# Side-chain changes in a minibinder for an HxlR-family regulator

A tryptophan in a helix near the end of the chain is the landmark of this site on the target, an HxlR-family transcriptional regulator from Bacteroidota. The site also includes a largely nonpolar helical face and a patch rich in lysine and arginine. Every verdict on binding here comes from a prediction about the interface, so structures and outcomes alike are computed, not measured.

Target sequence: MELIDIDLIQKCPETYLLAVNDTLNVLAGKWKLPIMASLQFGKKRFKDLEKEIPKITPRMLSKELRDLELNGMVTRTVHDTFPVTIEYEFTESGKSFKNVIDAMIVWGIEHRKKVLK

Starting binder sequence: WERLIRQLEQRFDDYKEEVENDEKEDPELAGDEEDKEFDRMYKEFMLPFAQGFKDDALGLLRQAKAASQ

Modelled complex:
Amino acid sequence: MELIDIDLIQKCPETYLLAVNDTLNVLAGKWKLPIMASLQFGKKRFKDLEKEIPKITPRMLSKELRDLELNGMVTRTVHDTFPVTIEYEFTESGKSFKNVIDAMIVWGIEHRKKVLK
Amino acid sequence: WERLIRQLEQRFDDYKEEVENDEKEDPELAGDEEDKEFDRMYKEFMLPFAQGFKDDALGLLRQAKAASQ
Repeated sequence: MELIDIDLIQKCPETYLLAVNDTLNVLAGKWKLPIMASLQFGKKRFKDLEKEIPKITPRMLSKELRDLELNGMVTRTVHDTFPVTIEYEFTESGKSFKNVIDAMIVWGIEHRKKVLK
Repeated sequence: WERLIRQLEQRFDDYKEEVENDEKEDPELAGDEEDKEFDRMYKEFMLPFAQGFKDDALGLLRQAKAASQ
């Protein structure tokens, strides 16, 4: 990545550590990546996410969505509809994480070939 | 610089432990063979990924330390 260079780290090493920490917090838990993969396709209700992610329980989905909200990745929106609709969607920061997810998926495809052999 | 390196190492070590213990977890899925397989696949992906990320992140931090000296 040409966006990270030694000069930036030298000037703000504590900010670099915080950025690494924030990235790891977004990647914590086996359910955050599937949730984010689903949200790449648009706004989703809680029950939509529950259906789209095999084996996730409502308890874990609620926990992981809370964590993603606290990490600034996801926002919960109450729509003025009938009946009232609550949707989850990426924040601007969450949308920018797409490049990271894409790179991880590419890596994961190659990794699965090595592990499953 | 050494403190910063140690802090980054510790954060990655903590993260890897979180990955290893993630199964702990949902009693409604206890004994479910598909969940066990998903958990195994998750660990098989994330542990090597986390190690690679750790090595790269520490490498950049150490390069910055070396350039500052």

The 69-residue binder meets the target with two helices and the loop between them. Each step makes one change to the baseline, meaning the best design so far.

1. What does F45H do in the binder's second helix? The calculation disfavors it. Phe45 rests against the target's Met104, Trp107 and Gly108, whereas histidine keeps only Trp107 of these and adds His111. The smaller, more polar ring probably covers this nonpolar patch less well, and Phe45 stays.

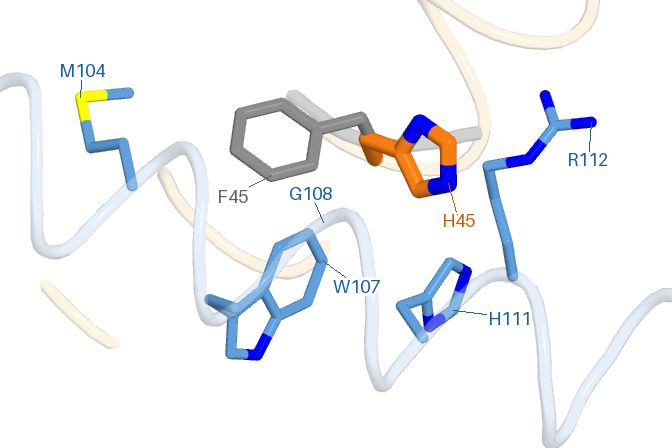
F45H, with the old side chain gray, the new one orange, and target residues including Met104, Trp107 and His111 blue. Each close-up shows one of several predicted models, with close polar atoms joined by dashes; the discussion ignores those that don't recur across predictions.

2. How does E34W fare, earlier in the same helix? It is expected to make little difference and is not kept. Glu34 forms a salt bridge with target Lys55, while tryptophan lies against the target's Trp31, Pro54 and Lys55. The added packing may roughly repay the lost charge pair.

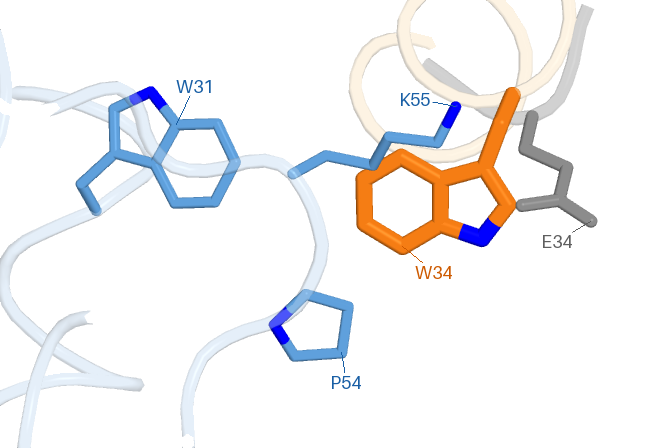
E34W beside target Trp31, Pro54 and Lys55.

3. Does E28D, in the binder's loop, matter? The calculation is indifferent, so Glu28 remains. Glutamate only grazes target Thr57, and the shorter aspartate only grazes target Arg59. With the charge conserved and so little contact, not much seems to be at stake.

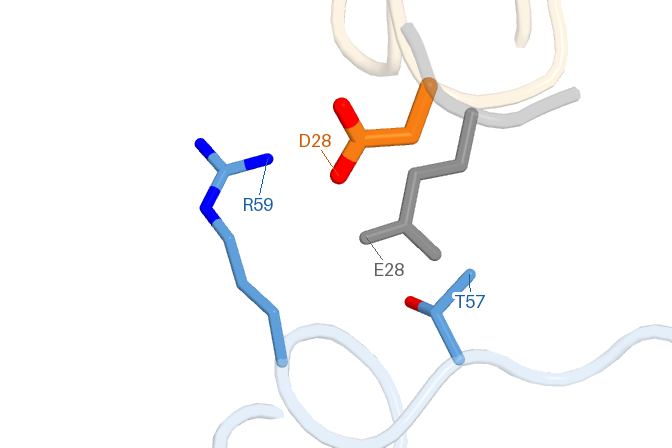
E28D with target Thr57 and Arg59.

4. What follows when F53G removes a ring from the second helix? Predicted binding stays about level, and the baseline is unchanged. Phe53 sits on the target's Val20, Thr23 and Leu24, whereas glycine makes no lasting contact, and binder Leu61 also leaves target Leu17. The contacts do not explain why these losses are tolerated.

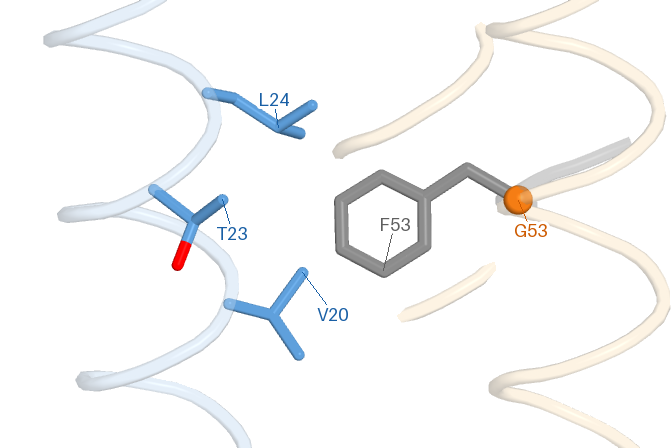
F53G opposite target Val20, Thr23 and Leu24.

5. How does F45N compare with the baseline? It is expected to hurt and is dropped. Asparagine holds none of the ring's contacts with target Met104, Trp107 and Gly108. Elsewhere, binder Leu8 loses target Leu17, and binder Asp26 and Leu29 lose target Thr57. Together with F45H, this suggests that position 45 needs a large nonpolar side chain.

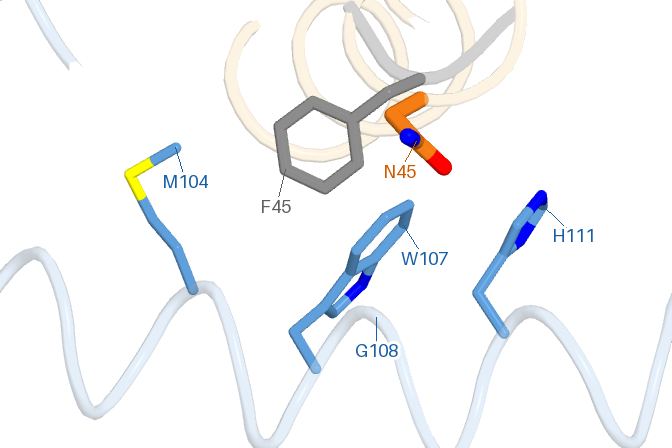
F45N with target Met104, Trp107, Gly108 and His111.

6. What is the effect of D35I, early in the second helix? The calculation favors it, and it enters the baseline. Asp35 pairs with target Lys30, while isoleucine packs against target Trp31 and Lys55. Binder Asp22 takes up a salt bridge to Lys30, binder Glu28 forms one to target Arg59, and binder Asp26 trades a hydrogen bond to target Thr57 for contact with Met60. The likely benefit is new nonpolar packing with Lys30 still paired.

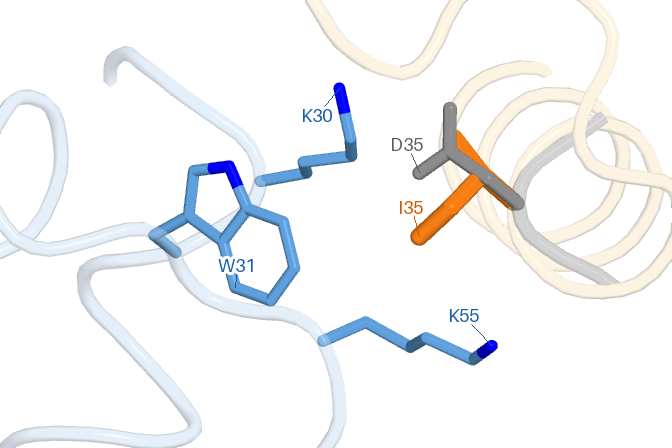
D35I among target Lys30, Trp31 and Lys55.

7. What comes of A67L, near the binder's C-terminus? The computed result is much the same, so Ala67 stays. Alanine brushes target Ile6 and Gln10; leucine settles on Ile6, and binder Leu60 reaches target Ile9. Extra packing at this edge apparently adds little.

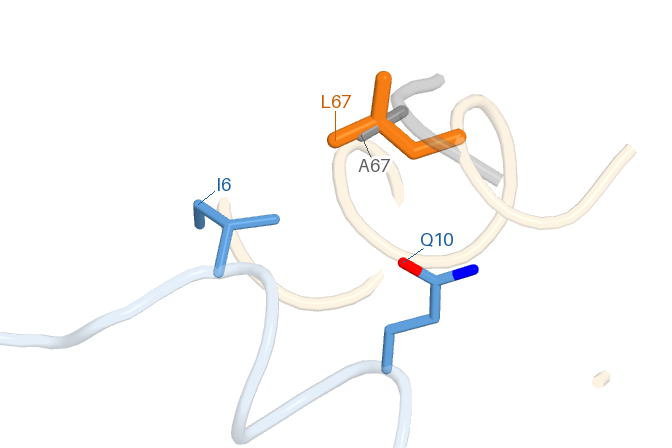
A67L near target Ile6 and Gln10.

8. How does the calculation judge E23Q, in the first helix? The change is disfavored and set aside. Glu23 scarcely touches target Lys30, whereas glutamine hydrogen-bonds to it. A negative charge near this basic patch may be worth more than that bond, since charges attract without direct contact.

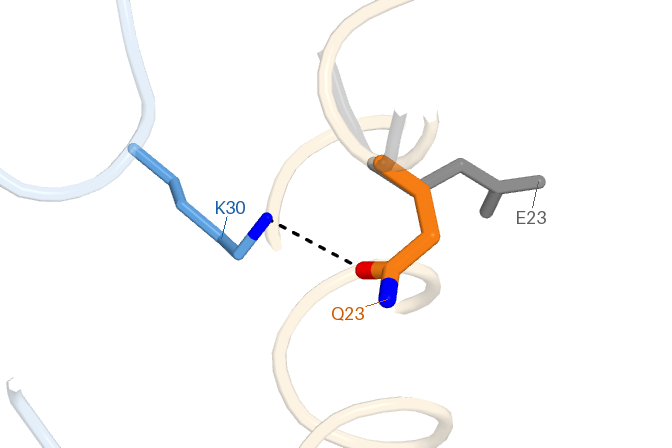
E23Q beside target Lys30.

9. What happens with L4Y, at the start of the first helix? It is expected to help and is carried forward. Leu4 touches target Pro13 and Leu17, and tyrosine keeps both while extending to Glu14. Binder Gln7 gains contact with target Leu17 as binder Leu8 loses it. The broad ring plausibly covers more of this helical face.

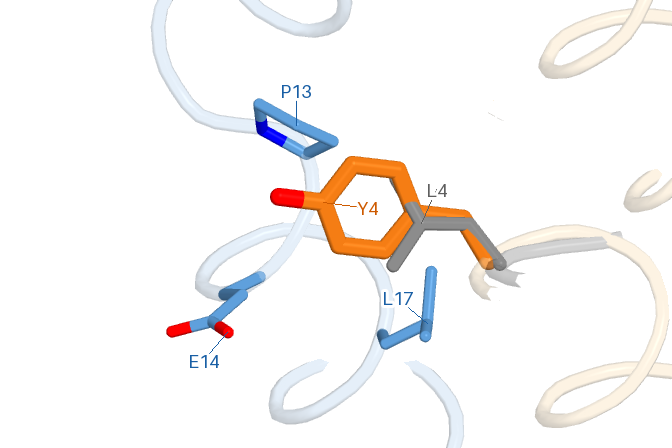
L4Y against target Pro13, Glu14 and Leu17.

10. Where does D22V, late in the first helix, leave the design? Predicted binding is about even, and Asp22 is retained. Aspartate touches target Gly29 and forms a salt bridge with Lys30, while valine simply leans on that lysine. Binder Glu25 perhaps compensates by engaging Gly29 and the Lys30 backbone, although it nears the like-charged target Glu64.

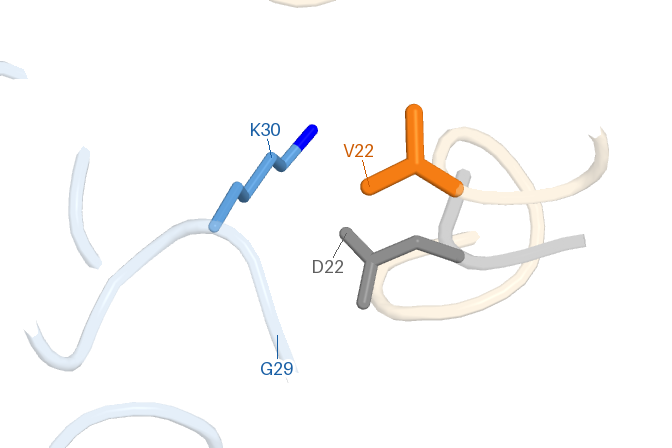
D22V with target Gly29 and Lys30.

11. What does P48I do within the second helix? It is disfavored by the calculation, so proline stays. Both side chains touch target His111, but the binder's Asp22, Asp26 and Glu28 lose contacts with the target's Gly29, Trp31 and Arg59, respectively. Proline often bends a helix, and here it may set a shape that positions distant residues.

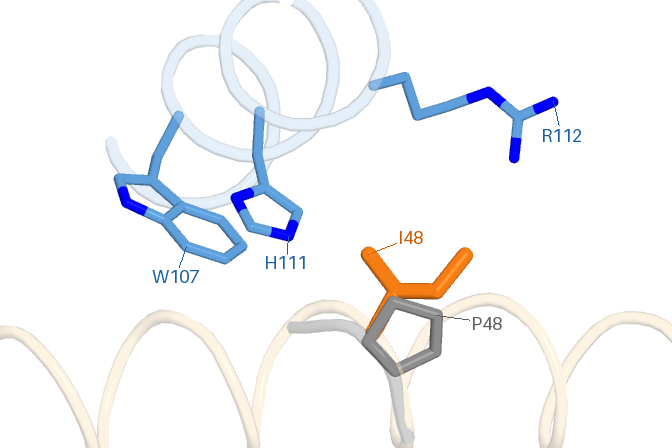
P48I near target Trp107, His111 and Arg112.

12. How does G52A, a turn further along, fare? The calculation favors it, making this the new baseline. Gly52 has no stable contact, whereas alanine's methyl group meets target Trp107. Binder Asp32 also gains packing with target Lys55, while binder Phe53 leaves target Val20. Filling a small gap and steadying the helix could both contribute.

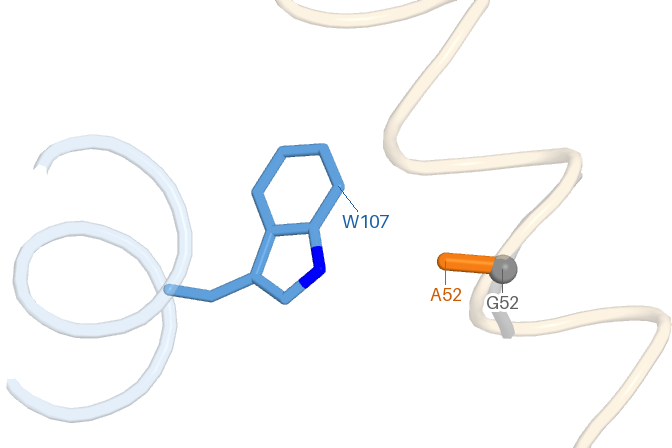
G52A beside target Trp107.

13. What is the result of P48A? It is expected to hurt badly and is discarded. Alanine keeps proline's contact with target His111, yet binder Glu25 loses its backbone hydrogen bond to target Arg59, and binder Asp26 parts from target Lys30 and Trp31. With both a small and a bulky replacement disfavored, proline's backbone geometry probably matters more than its size.

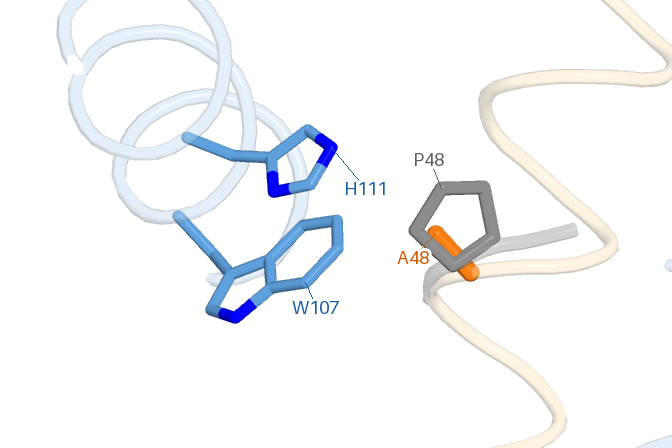
P48A with target Trp107 and His111.

14. How does R11Y, in the middle of the first helix, turn out? The calculation disfavors it, and Arg11 remains. Arginine hydrogen-bonds to target Asn21 and Asn25 and lies along Leu24. Tyrosine touches target Leu17 and Asn21 without those bonds, and binder Asp26 loses target Lys30 and Trp31. Arginine's reach and multiple hydrogen-bond donors appear better suited to the two amides.

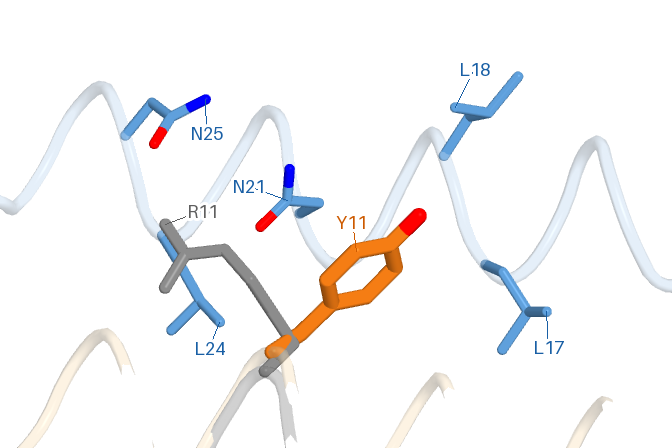
R11Y facing target Leu17, Asn21, Leu24 and Asn25.

15. What does shortening a first-helix acid with E18D do? It is expected to hurt, so the baseline stands. Glu18 only skims target Ala28, and aspartate has no steady partner. In the loop, binder Asp26 exchanges target Lys30 and Trp31 for Thr57. The local contact explains little, though aspartate's weaker preference for helices may unsettle the region.

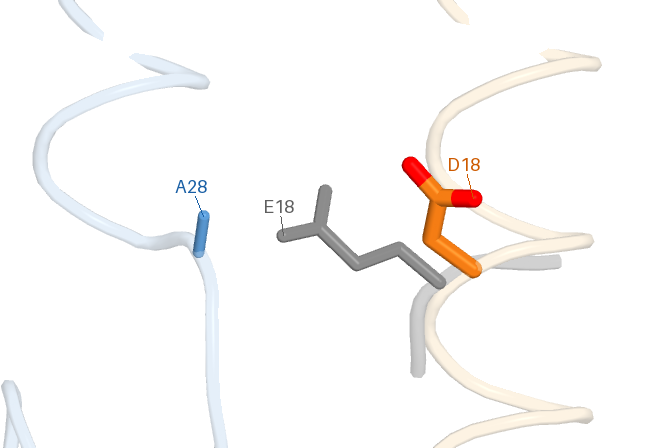
E18D near target Ala28.

16. What comes of D22Y? The calculation strongly disfavors it, and Asp22 stays. The salt bridge to target Lys30 gives way to packing against target Gly29, Lys30 and Trp31, plus a hydrogen bond to Glu64. Valine also removes the charge and is tolerated on an earlier baseline, so the ring's bulk is the likelier problem, although the contacts do not show why.

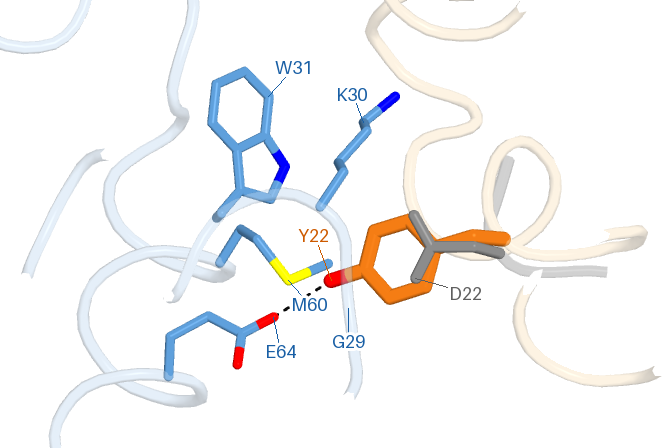
D22Y among target Gly29, Lys30, Trp31, Met60 and Glu64.

17. How does E23Q behave on a baseline that now carries Tyr4 and Ala52? Again it is expected to hurt and is not kept. Glu23 makes glancing contact with target Lys30, and this time glutamine finds no lasting partner. Binder Glu25 and Glu28 also lose their links to target Arg59. The two E23Q steps share the loss of charge, making that a plausible cause.

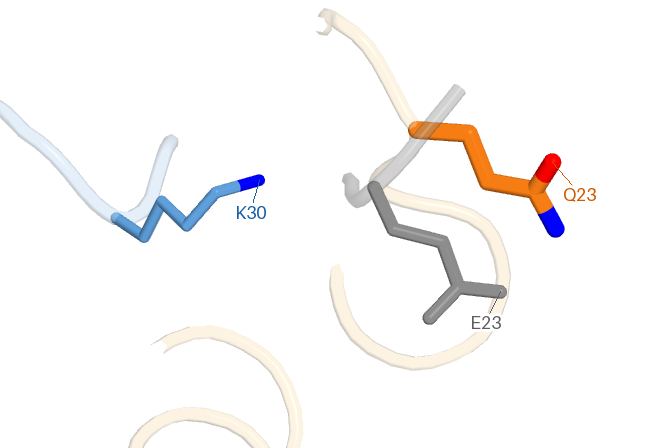
E23Q shown with target Lys30.

The best design is L4Y+D35I+G52A. The calculation favors it over the start by a wide margin, and its interface is predicted with confidence.

Final binder sequence: WERYIRQLEQRFDDYKEEVENDEKEDPELAGDEEIKEFDRMYKEFMLPFAQAFKDDALGLLRQAKAASQ

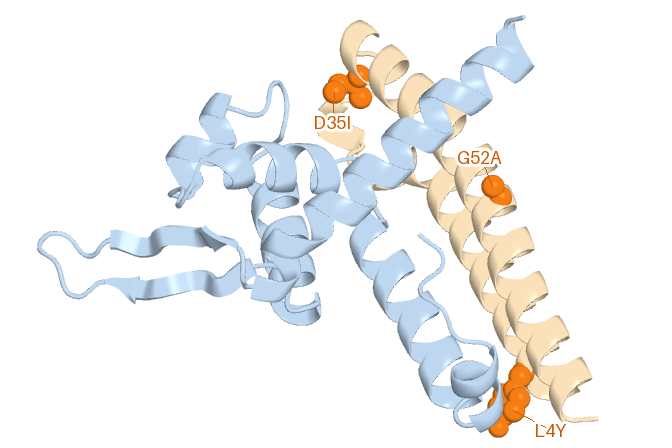
The whole final complex, with the target pale blue, the binder pale orange, and the side chains changed by L4Y+D35I+G52A as orange spheres.

Around the target's Trp107, the predictions favor nonpolar cover from the binder: phenylalanine at 45, alanine in preference to glycine at 52, and proline at 48, probably for its shape. Along the target helix from Pro13 to Leu27, they favor tyrosine at binder position 4 and a hydrogen-bonding arginine at 11. Binder Phe12, Tyr15, Phe38, Tyr42 and Phe49 also line the modelled interface, though no step tests them.

At the basic patch formed by the target's Lys30, Lys55 and Arg59, the predictions favor a binder with isoleucine at 35, against target Trp31, and acidic side chains nearby, including glutamate at 23. They disfavor polar replacements at 45, loss of Pro48, tyrosine at 11 or 22, and aspartate at 18. Extra contacts alone are a poor guide, since larger side chains at 34 and 67 touch more of the target without improving predicted binding.